The target is a carboxymuconolactone decarboxylase-like domain-containing protein from Gammaproteobacteria.

Target sequence: MNYFKRIAYTFIFIFAYNMAYAGTPPKIGDPLKWPAQCDHVRFSHEDLRLDRFPDLNPQIANAAQKDAIKKISSGPRGCIFGPFSVLLRSPELLNRVQMLGEHVRFTSGLPKPIREFAILVVGREAQSPYEWYIHEPIALRSGITRKTVDALAAQRKPISMTPDEAIVYQFVTELHNTHMVQETTYNAIKKRFGQSGAVELTALDGYFMLLGLELNMARTPIPEDVKLPFNYPWKS

Starting minibinder sequence: MEEEVKDFLRKIKKSGRKITAKDFVDFMEEKGEKNSPGSGFHLFYKLERNIDEEEKSEELEAFLDKLNDFFSKFI

Predicted complex (target, then binder):
């Protein structure tokens, strides 16, 4: 076997192969055997000493923390990382927040492209480096155009939004800017997504603002070679 | 690194063929880095940012769709 096959099969290629054939993520071992369980979604930052909440070593976690790690790892996420690693310092909060996230992210009636669109609006409003880094490629792959993403990054109204993007943009930005939603804006959302969609969209907005604030408070790092479209709120 | 990635992709574009996931993995191996300096998500991030839509092969598009489905479950 050549060198490429050995390296690719231990990480990227075996991962991609299982996704292509099985439609499921690679099998994850004991959730307490850090870091091999999360190698696919973790990244290191050697030069950032500003991280207030470095990843907790599961071997020294207390009983409530170990239980919370097991709960989130047994769900669709498969492991603990990012904002949930921060929240691990409050395991009861982690348990409730990650369950809220499961619904607004994975079982909501809102279409995935619309969810990712709204997440970018919220992530930019929170000025969250982590939320932007994570959700930018997901939004692009979900059908949001680069032109739209670039406008959202600059906090400008995108010029070429789809009809669904346009009504969602108005709804979320009114919530942020005026703390209410005008009658015409509400009626457009209700007509398209129903009252349940209005509630779900508002909850998605609040959930990502909560996570964005936690990530900024913690100074959660992103890889140092990432070029953000806006300044870090805690690096100036 | 981003400039090095762009230079690498430019060479493949000159060959007239579309870019595959294998091309990017070969680039990382050539530089002596094991897989990538971060996580599998960071590979997904770099692929999506650094390759224009018209430059992607159908195989790379399918690979990115699978990565997107997977990572959408984590975030």
């Amino acid at each position: 076997m050549n060198y490429f096959k050995r390296i690719a099969y231990t990480f990227i290629f075996i991962f991609a192969y299982n996704m292509a054939y099985a439609g499921t993520p690679p099998k994850i071992g004991d959730p307490l055997k850090w870091p091999a369980q999360c190698d696919h979604v973790r990244f290191s930052h050697e030069d950032l000493r500003l991280d207030r909440f470095p990843d907790l070593n599961p071997q020294i976690a207390n009983a409530a923390q170990k239980d919370a790690i097991k709960k989130i790892s047994s769900g669709p996420r498969g492991c603990i990382f990012g904002p949930f690693s921060v929240l691990l310092r409050s395991p009861e909060l982690l348990n409730r927040v990650q369950m809220l996230g499961e619904h607004v992210r994975f079982t909501s009636g809102l279409p995935k492209p619309i969810r990712e669109f709204a997440i970018l609006v919220v992530g930019r409003e929170a000025q969250s480096p982590y939320e932007w880094y994570i959700h930018e490629p997901i939004a692009l792959r979900s059908g949001i155009t680069r032109k739209t993403v670039d406008a959202l990054a600059a906090q400008r109204k995108p010029i070429s939004m789809t009809p669904d993007e346009a009504i969602v943009y108005q709804f979320v930005t009114e919530l942020h800017n005026t703390h209410m939603v005008q009658e015409t804006t509400y009626n457009a959302i209700k007509k398209r997504f129903g009252q349940s969609g209005a509630v779900e969209l508002t909850a998605l907005d609040g959930y990502f603002m909560l996570l964005g604030l936690e990530l900024n408070m913690a100074r959660t790092p992103i890889p140092e070679d990432v070029k953000l479209p806006f300044n870090y709120p805690w690096k100036s | 690194m981003e400039e090095e990635v762009k230079d690498f992709l430019r060479k493949i574009k000159k060959s007239g063929r579309k870019i595959t996931a294998k091309d990017f993995v070969d680039f990382m191996e050539e530089k002596g880095e094991k897989n990538s300096p971060g996580s599998g998500f960071h590979l997904f991030y770099k692929l999506e940012r650094n390759i224009d839509e018209e430059e992607k092969s159908e195989e790379l598009e399918a690979f990115l769709d699978k990565l997107n489905d997977f990572f959408s479950k984590f975030i």

All structures and binding outcomes here are computed predictions, not measurements.

Should a binder carrying P37I and K56Q bind the target worse than the starting design?

Result: No, it is predicted to bind better. In binder helix 3, P37 only grazes target S44, whereas I37, in a shifted pose, rests against target W34 and C38. The binder's loop residue K56 sits near target R141, and neutral Q56 removes that pairing of positive charges without making a lasting contact. Added hydrophobic packing, reduced repulsion or both could be responsible. Both mutations carry forward, and this design becomes the reference.

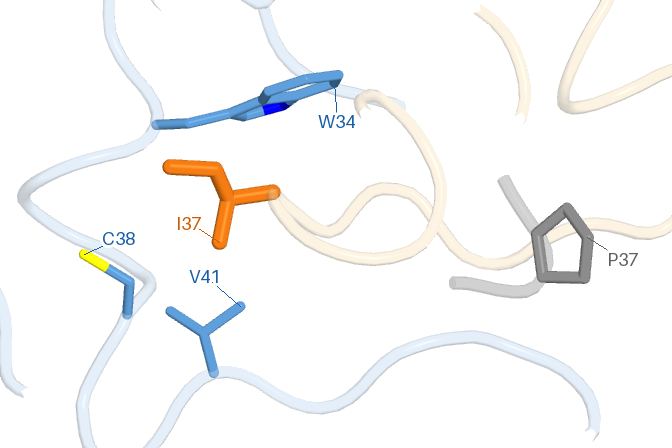
P37I near target W34, C38 and V41, with the old binder overlaid on the new pose, the old side chain gray, the new one orange and target residues blue. Here and below, any dashes link polar atoms that lie close in one sampled model; the description keeps to bonds found in a majority of the models.

Does L64E make this binder stickier to the target?

Result: No, it is predicted to be far less sticky. L64, in binder helix 4, lies against target R141. Glutamate might seem a natural partner for arginine, but this design yields no reliable pose, so we can only infer that leucine's nonpolar contact matters.

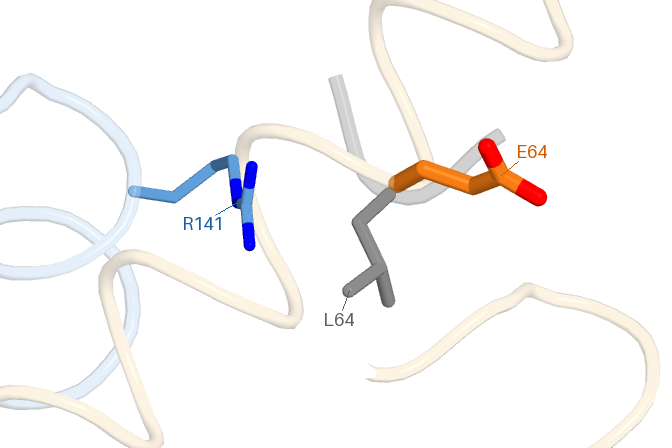
L64E overlaid on the reference pose, beside target R141.

What would you expect if we applied Y45E to the binder?

Result: Expect much weaker binding. Y45, in binder helix 3, nestles against target Y133, P137 and V226. With glutamate, the binder cannot be placed with confidence. A smaller, charged side chain is probably a poor substitute for an aromatic ring on this largely hydrophobic patch.

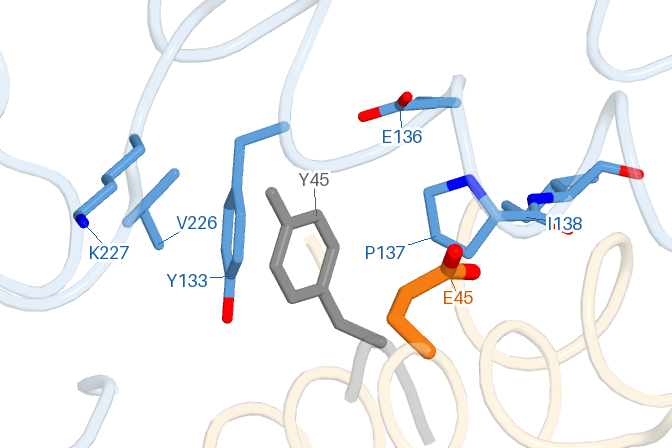
Y45E overlaid on the reference pose, with target residues including Y133, P137 and V226.

A quick question: does S72D make the binder bind better?

Result: No, it is predicted to bind worse. S72, in binder helix 4, has a backbone hydrogen bond with target R105 and also hydrogen-bonds to target K112. D72 keeps the backbone bond and forms salt bridges with both, but sits near negatively charged target E116. The pose shifts, and binder F70 leaves target L32. Repulsion and the cost of stripping water from a charge may outweigh the new bridges.

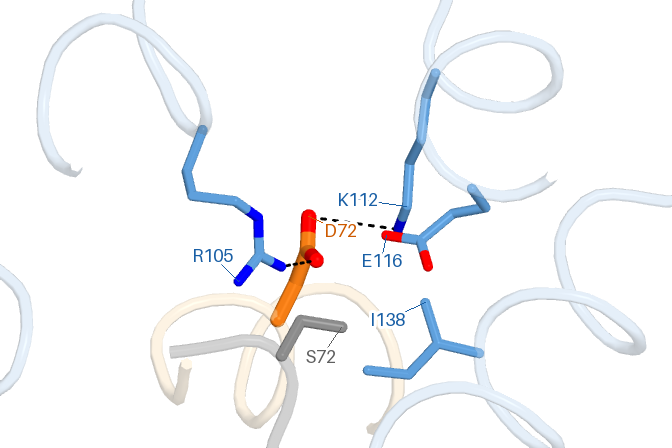
S72D among target R105, K112, E116 and I138.

Can we introduce S39Q without worrying about losing binding?

Result: No, predicted binding drops. S39, in binder helix 3, just brushes target R42 and S44. Q39 reaches target H40 and hydrogen-bonds to its backbone, but the binder moves. Despite gains elsewhere, binder I37 loses target C38 and binder F70 loses target L32, so making room for glutamine may cost more than it earns.

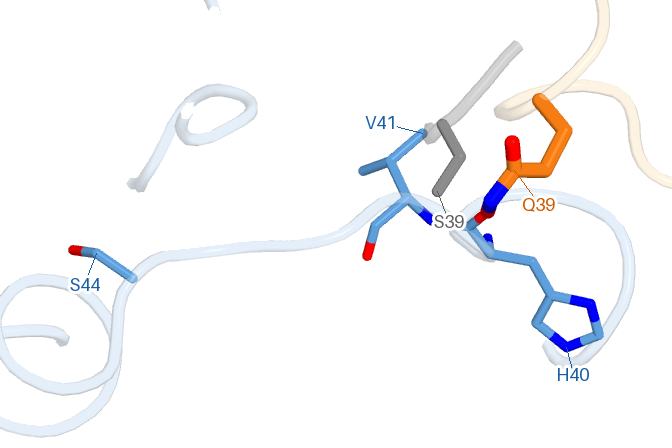
S39Q beside target H40, V41 and S44.

Is the V25Y design worse at binding than the reference?

Result: No, their predicted binding is comparable. In binder helix 2, V25 touches target I28, while Y25 touches target I12 in a shifted pose. Elsewhere, hydrogen bonds appear as a salt bridge and some packing disappear. These exchanges seem to cancel, and the reference keeps valine.

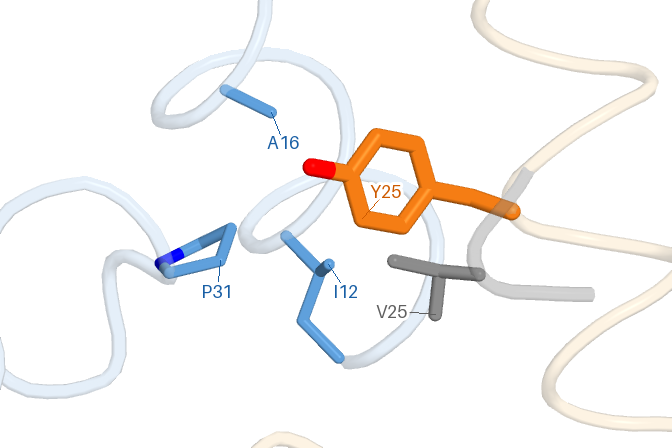
V25Y near target I12, A16 and P31, with the old binder overlaid on the new pose.

Should the L64K design bind the target worse than the reference?

Result: Yes, its predicted binding is far worse. Binder K64 still lies against target R141, but brings a like charge to it, and the pose shifts. Repulsion is plausible, yet glutamate also fares badly here. The inference that fits both is that this position prefers an uncharged, hydrophobic side chain.

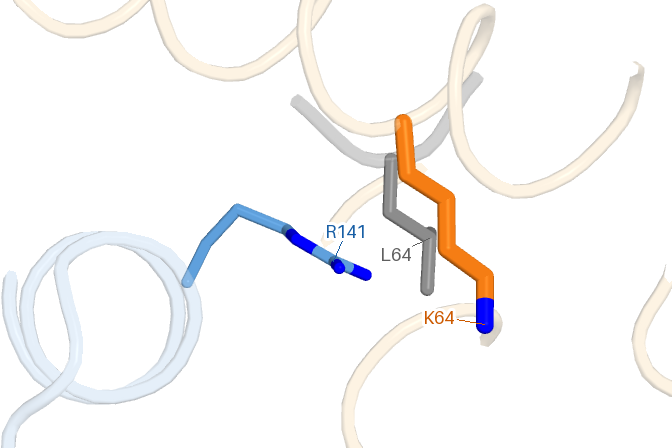
L64K beside target R141.

Do F74L and I75Q together make the binder stickier?

Result: No, it is modelled as less sticky. F74, at the end of binder helix 4, contacts target C79 and F81, while L74 contacts target R77 and F81. The binder's terminal I75 fits among target P83, Y130, I134 and H135, with a backbone hydrogen bond to target R105. Of these, Q75 retains only P83. Lost hydrophobic packing is a likely cause, although neither mutation is tested alone.

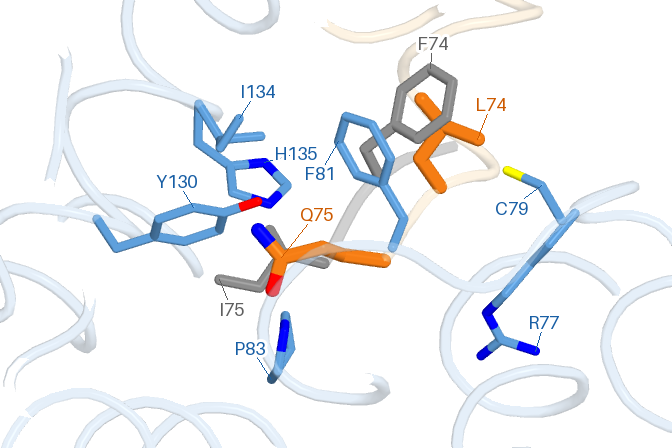
F74L and I75Q with target residues including C79, F81, P83, Y130 and I134.

What would you expect from I37W?

Result: Expect much weaker binding. Binder I37 sits against target W34 and C38, whereas W37 gives up both for target F81 as the binder repositions. Both side chains are hydrophobic, so tryptophan's bulk or shape is probably the difficulty.

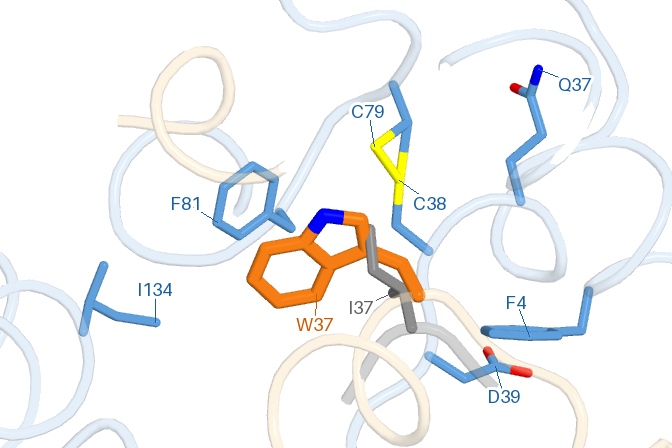
I37W with target residues including C38, C79 and F81.

Does combining E29W with S39Q improve binding?

Result: No, predicted binding is far worse. Position 29, in binder helix 2, has no persistent target contact as either residue. Binder Q39 now leans on target V41 in an altered pose. The drop exceeds that of S39Q alone, suggesting that E29W adds a penalty in this pairing, though the contacts do not show why.

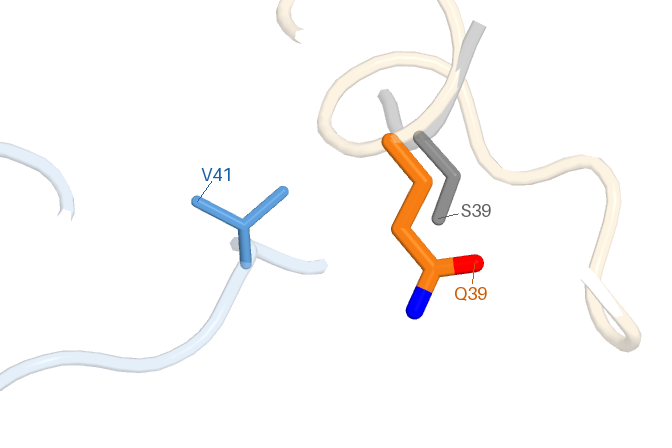
S39Q beside target V41, with the old binder overlaid on the new pose.

Can we make K66F without losing binding?

Result: Yes, binding is predicted to improve. K66, in binder helix 4, touches target L32, yet F66 has no stable partner on the target. As the pose shifts, binder F44 gains target I138, while binder I37 and F70 lose target C38 and L32, respectively. These contacts do not clearly explain the gain. K66F joins the reference.

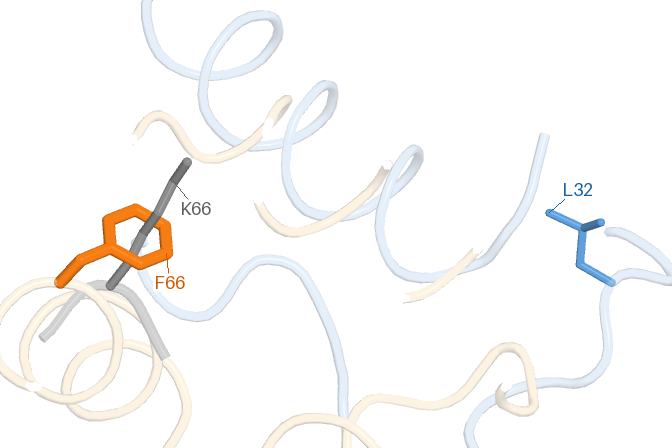
K66F beside target L32.

Is the E61K design worse at binding than this reference?

Result: No, it is predicted to be better. E61, in binder helix 4, forms a salt bridge with target R141, which K61 scarcely reaches. Binder Q56 now hydrogen-bonds to that arginine instead. With binder E48 and D65 also near it, the lost bridge may be dispensable, though that alone does not explain an improvement. E61K carries forward.

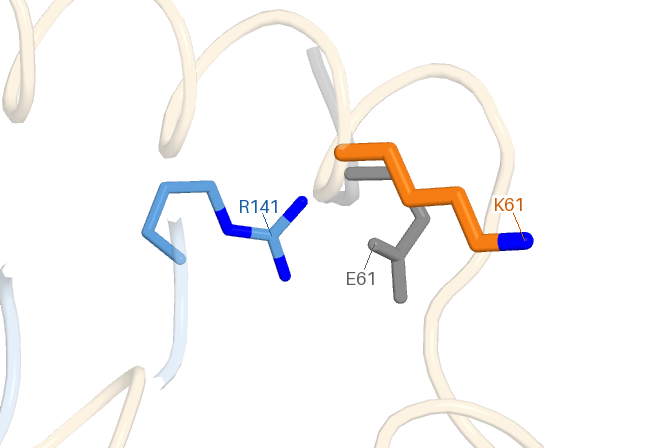
E61K beside target R141.

Should the F70R design bind worse than the reference?

Result: No, it is expected to bind better. In this reference, F70 in binder helix 4 makes no sustained target contact. R70 lies against target W34, perhaps benefiting from the attraction between a positive charge and an aromatic ring. The pose also adjusts: binder F41 and S72 gain target I138, and binder F44 gains target R141, while S72 loses its hydrogen bond to target K112. F70R is kept.

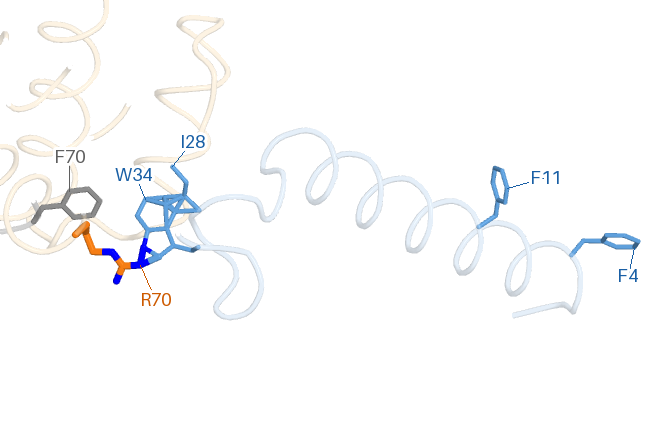
F70R with target F4, F11, I28 and W34.

Does H42I make this binder stickier?

Result: No, it is computed to be less sticky. H42, in binder helix 3, hydrogen-bonds to target Y133 and D225 and rests against target Y133 and P223. I42 keeps only P223. Isoleucine's side chain cannot form hydrogen bonds, and a new salt bridge from binder K46 to target D225 apparently does not compensate.

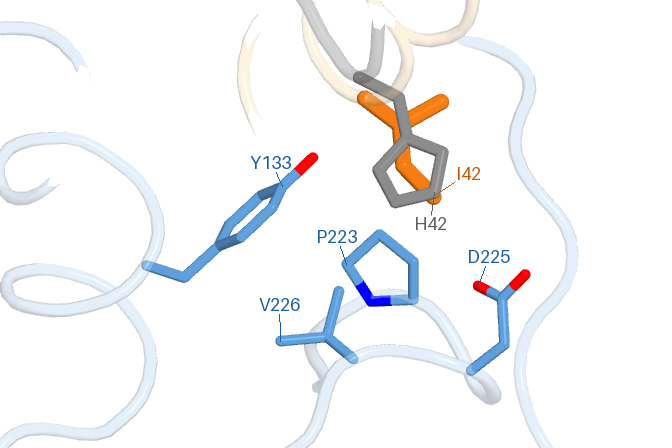
H42I among target Y133, P223, D225 and V226.

What would you expect if we introduced N35D?

Result: Expect weaker binding. N35, in a binder loop, touches target I28, whereas D35 holds no contact. The binder shifts, gaining some contacts but separating its F41 from target I138. Since asparagine and aspartate are similar in size, a charge beside a hydrophobic surface is a plausible cause.

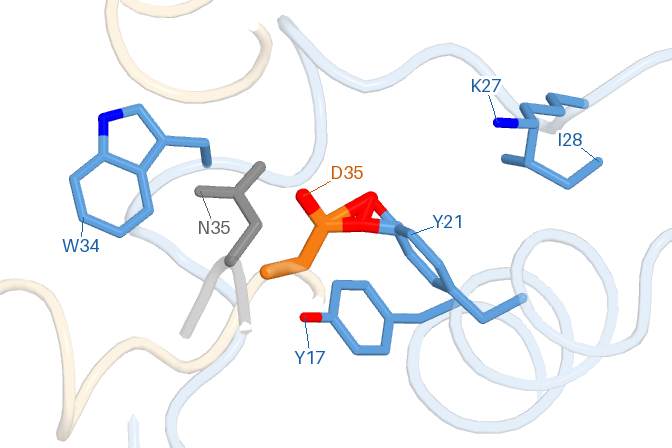
N35D with target residues including K27, I28 and W34.

The best design overall carries P37I, K56Q, E61K, K66F and F70R. It is predicted to bind far better than the start, with a confidently modelled interface.

Final sequence: MEEEVKDFLRKIKKSGRKITAKDFVDFMEEKGEKNSIGSGFHLFYKLERNIDEEEQSEELKAFLDFLNDRFSKFI

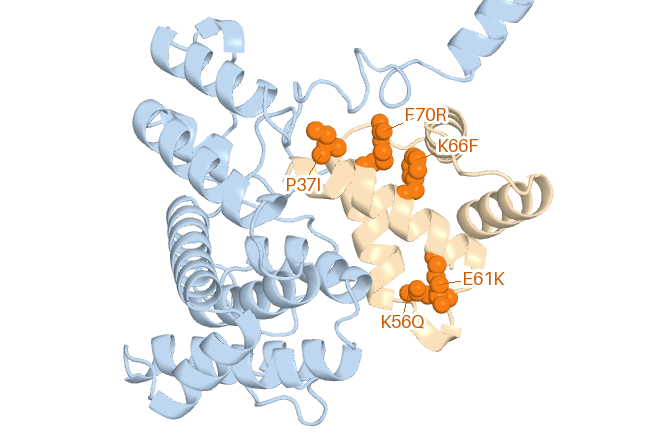
The final complex, with the target pale blue, the binder pale orange and side chains that differ from the start as orange spheres.

So what does this target want from a binder? The predictions favor aromatic residues in binder helix 3, with F41, F44 and Y45 covering the target surface around Y133, P137 and I138, and a hydrogen-bonding H42 reaching target Y133 and D225. Around target R141, they favor hydrophobic binder L64, accompanied by acidic E48 and D65 and neutral Q56, while lysine outranks glutamate at binder position 61.

They also favor a moderately sized hydrophobic residue at binder position 37 near target C38, arginine at binder position 70 against target W34, and a hydrophobic binder end, F74 and I75, near target C79, Y130 and I134. Binder F66 is preferred without a clear structural reason.

On the binder, the predictions argue against either charge at 64, acidic residues at 35, 45 or 72, tryptophan at 37, glutamine in place of the small serine at 39, and isoleucine at 42. A new salt bridge or hydrogen bond does not by itself ensure stronger predicted binding.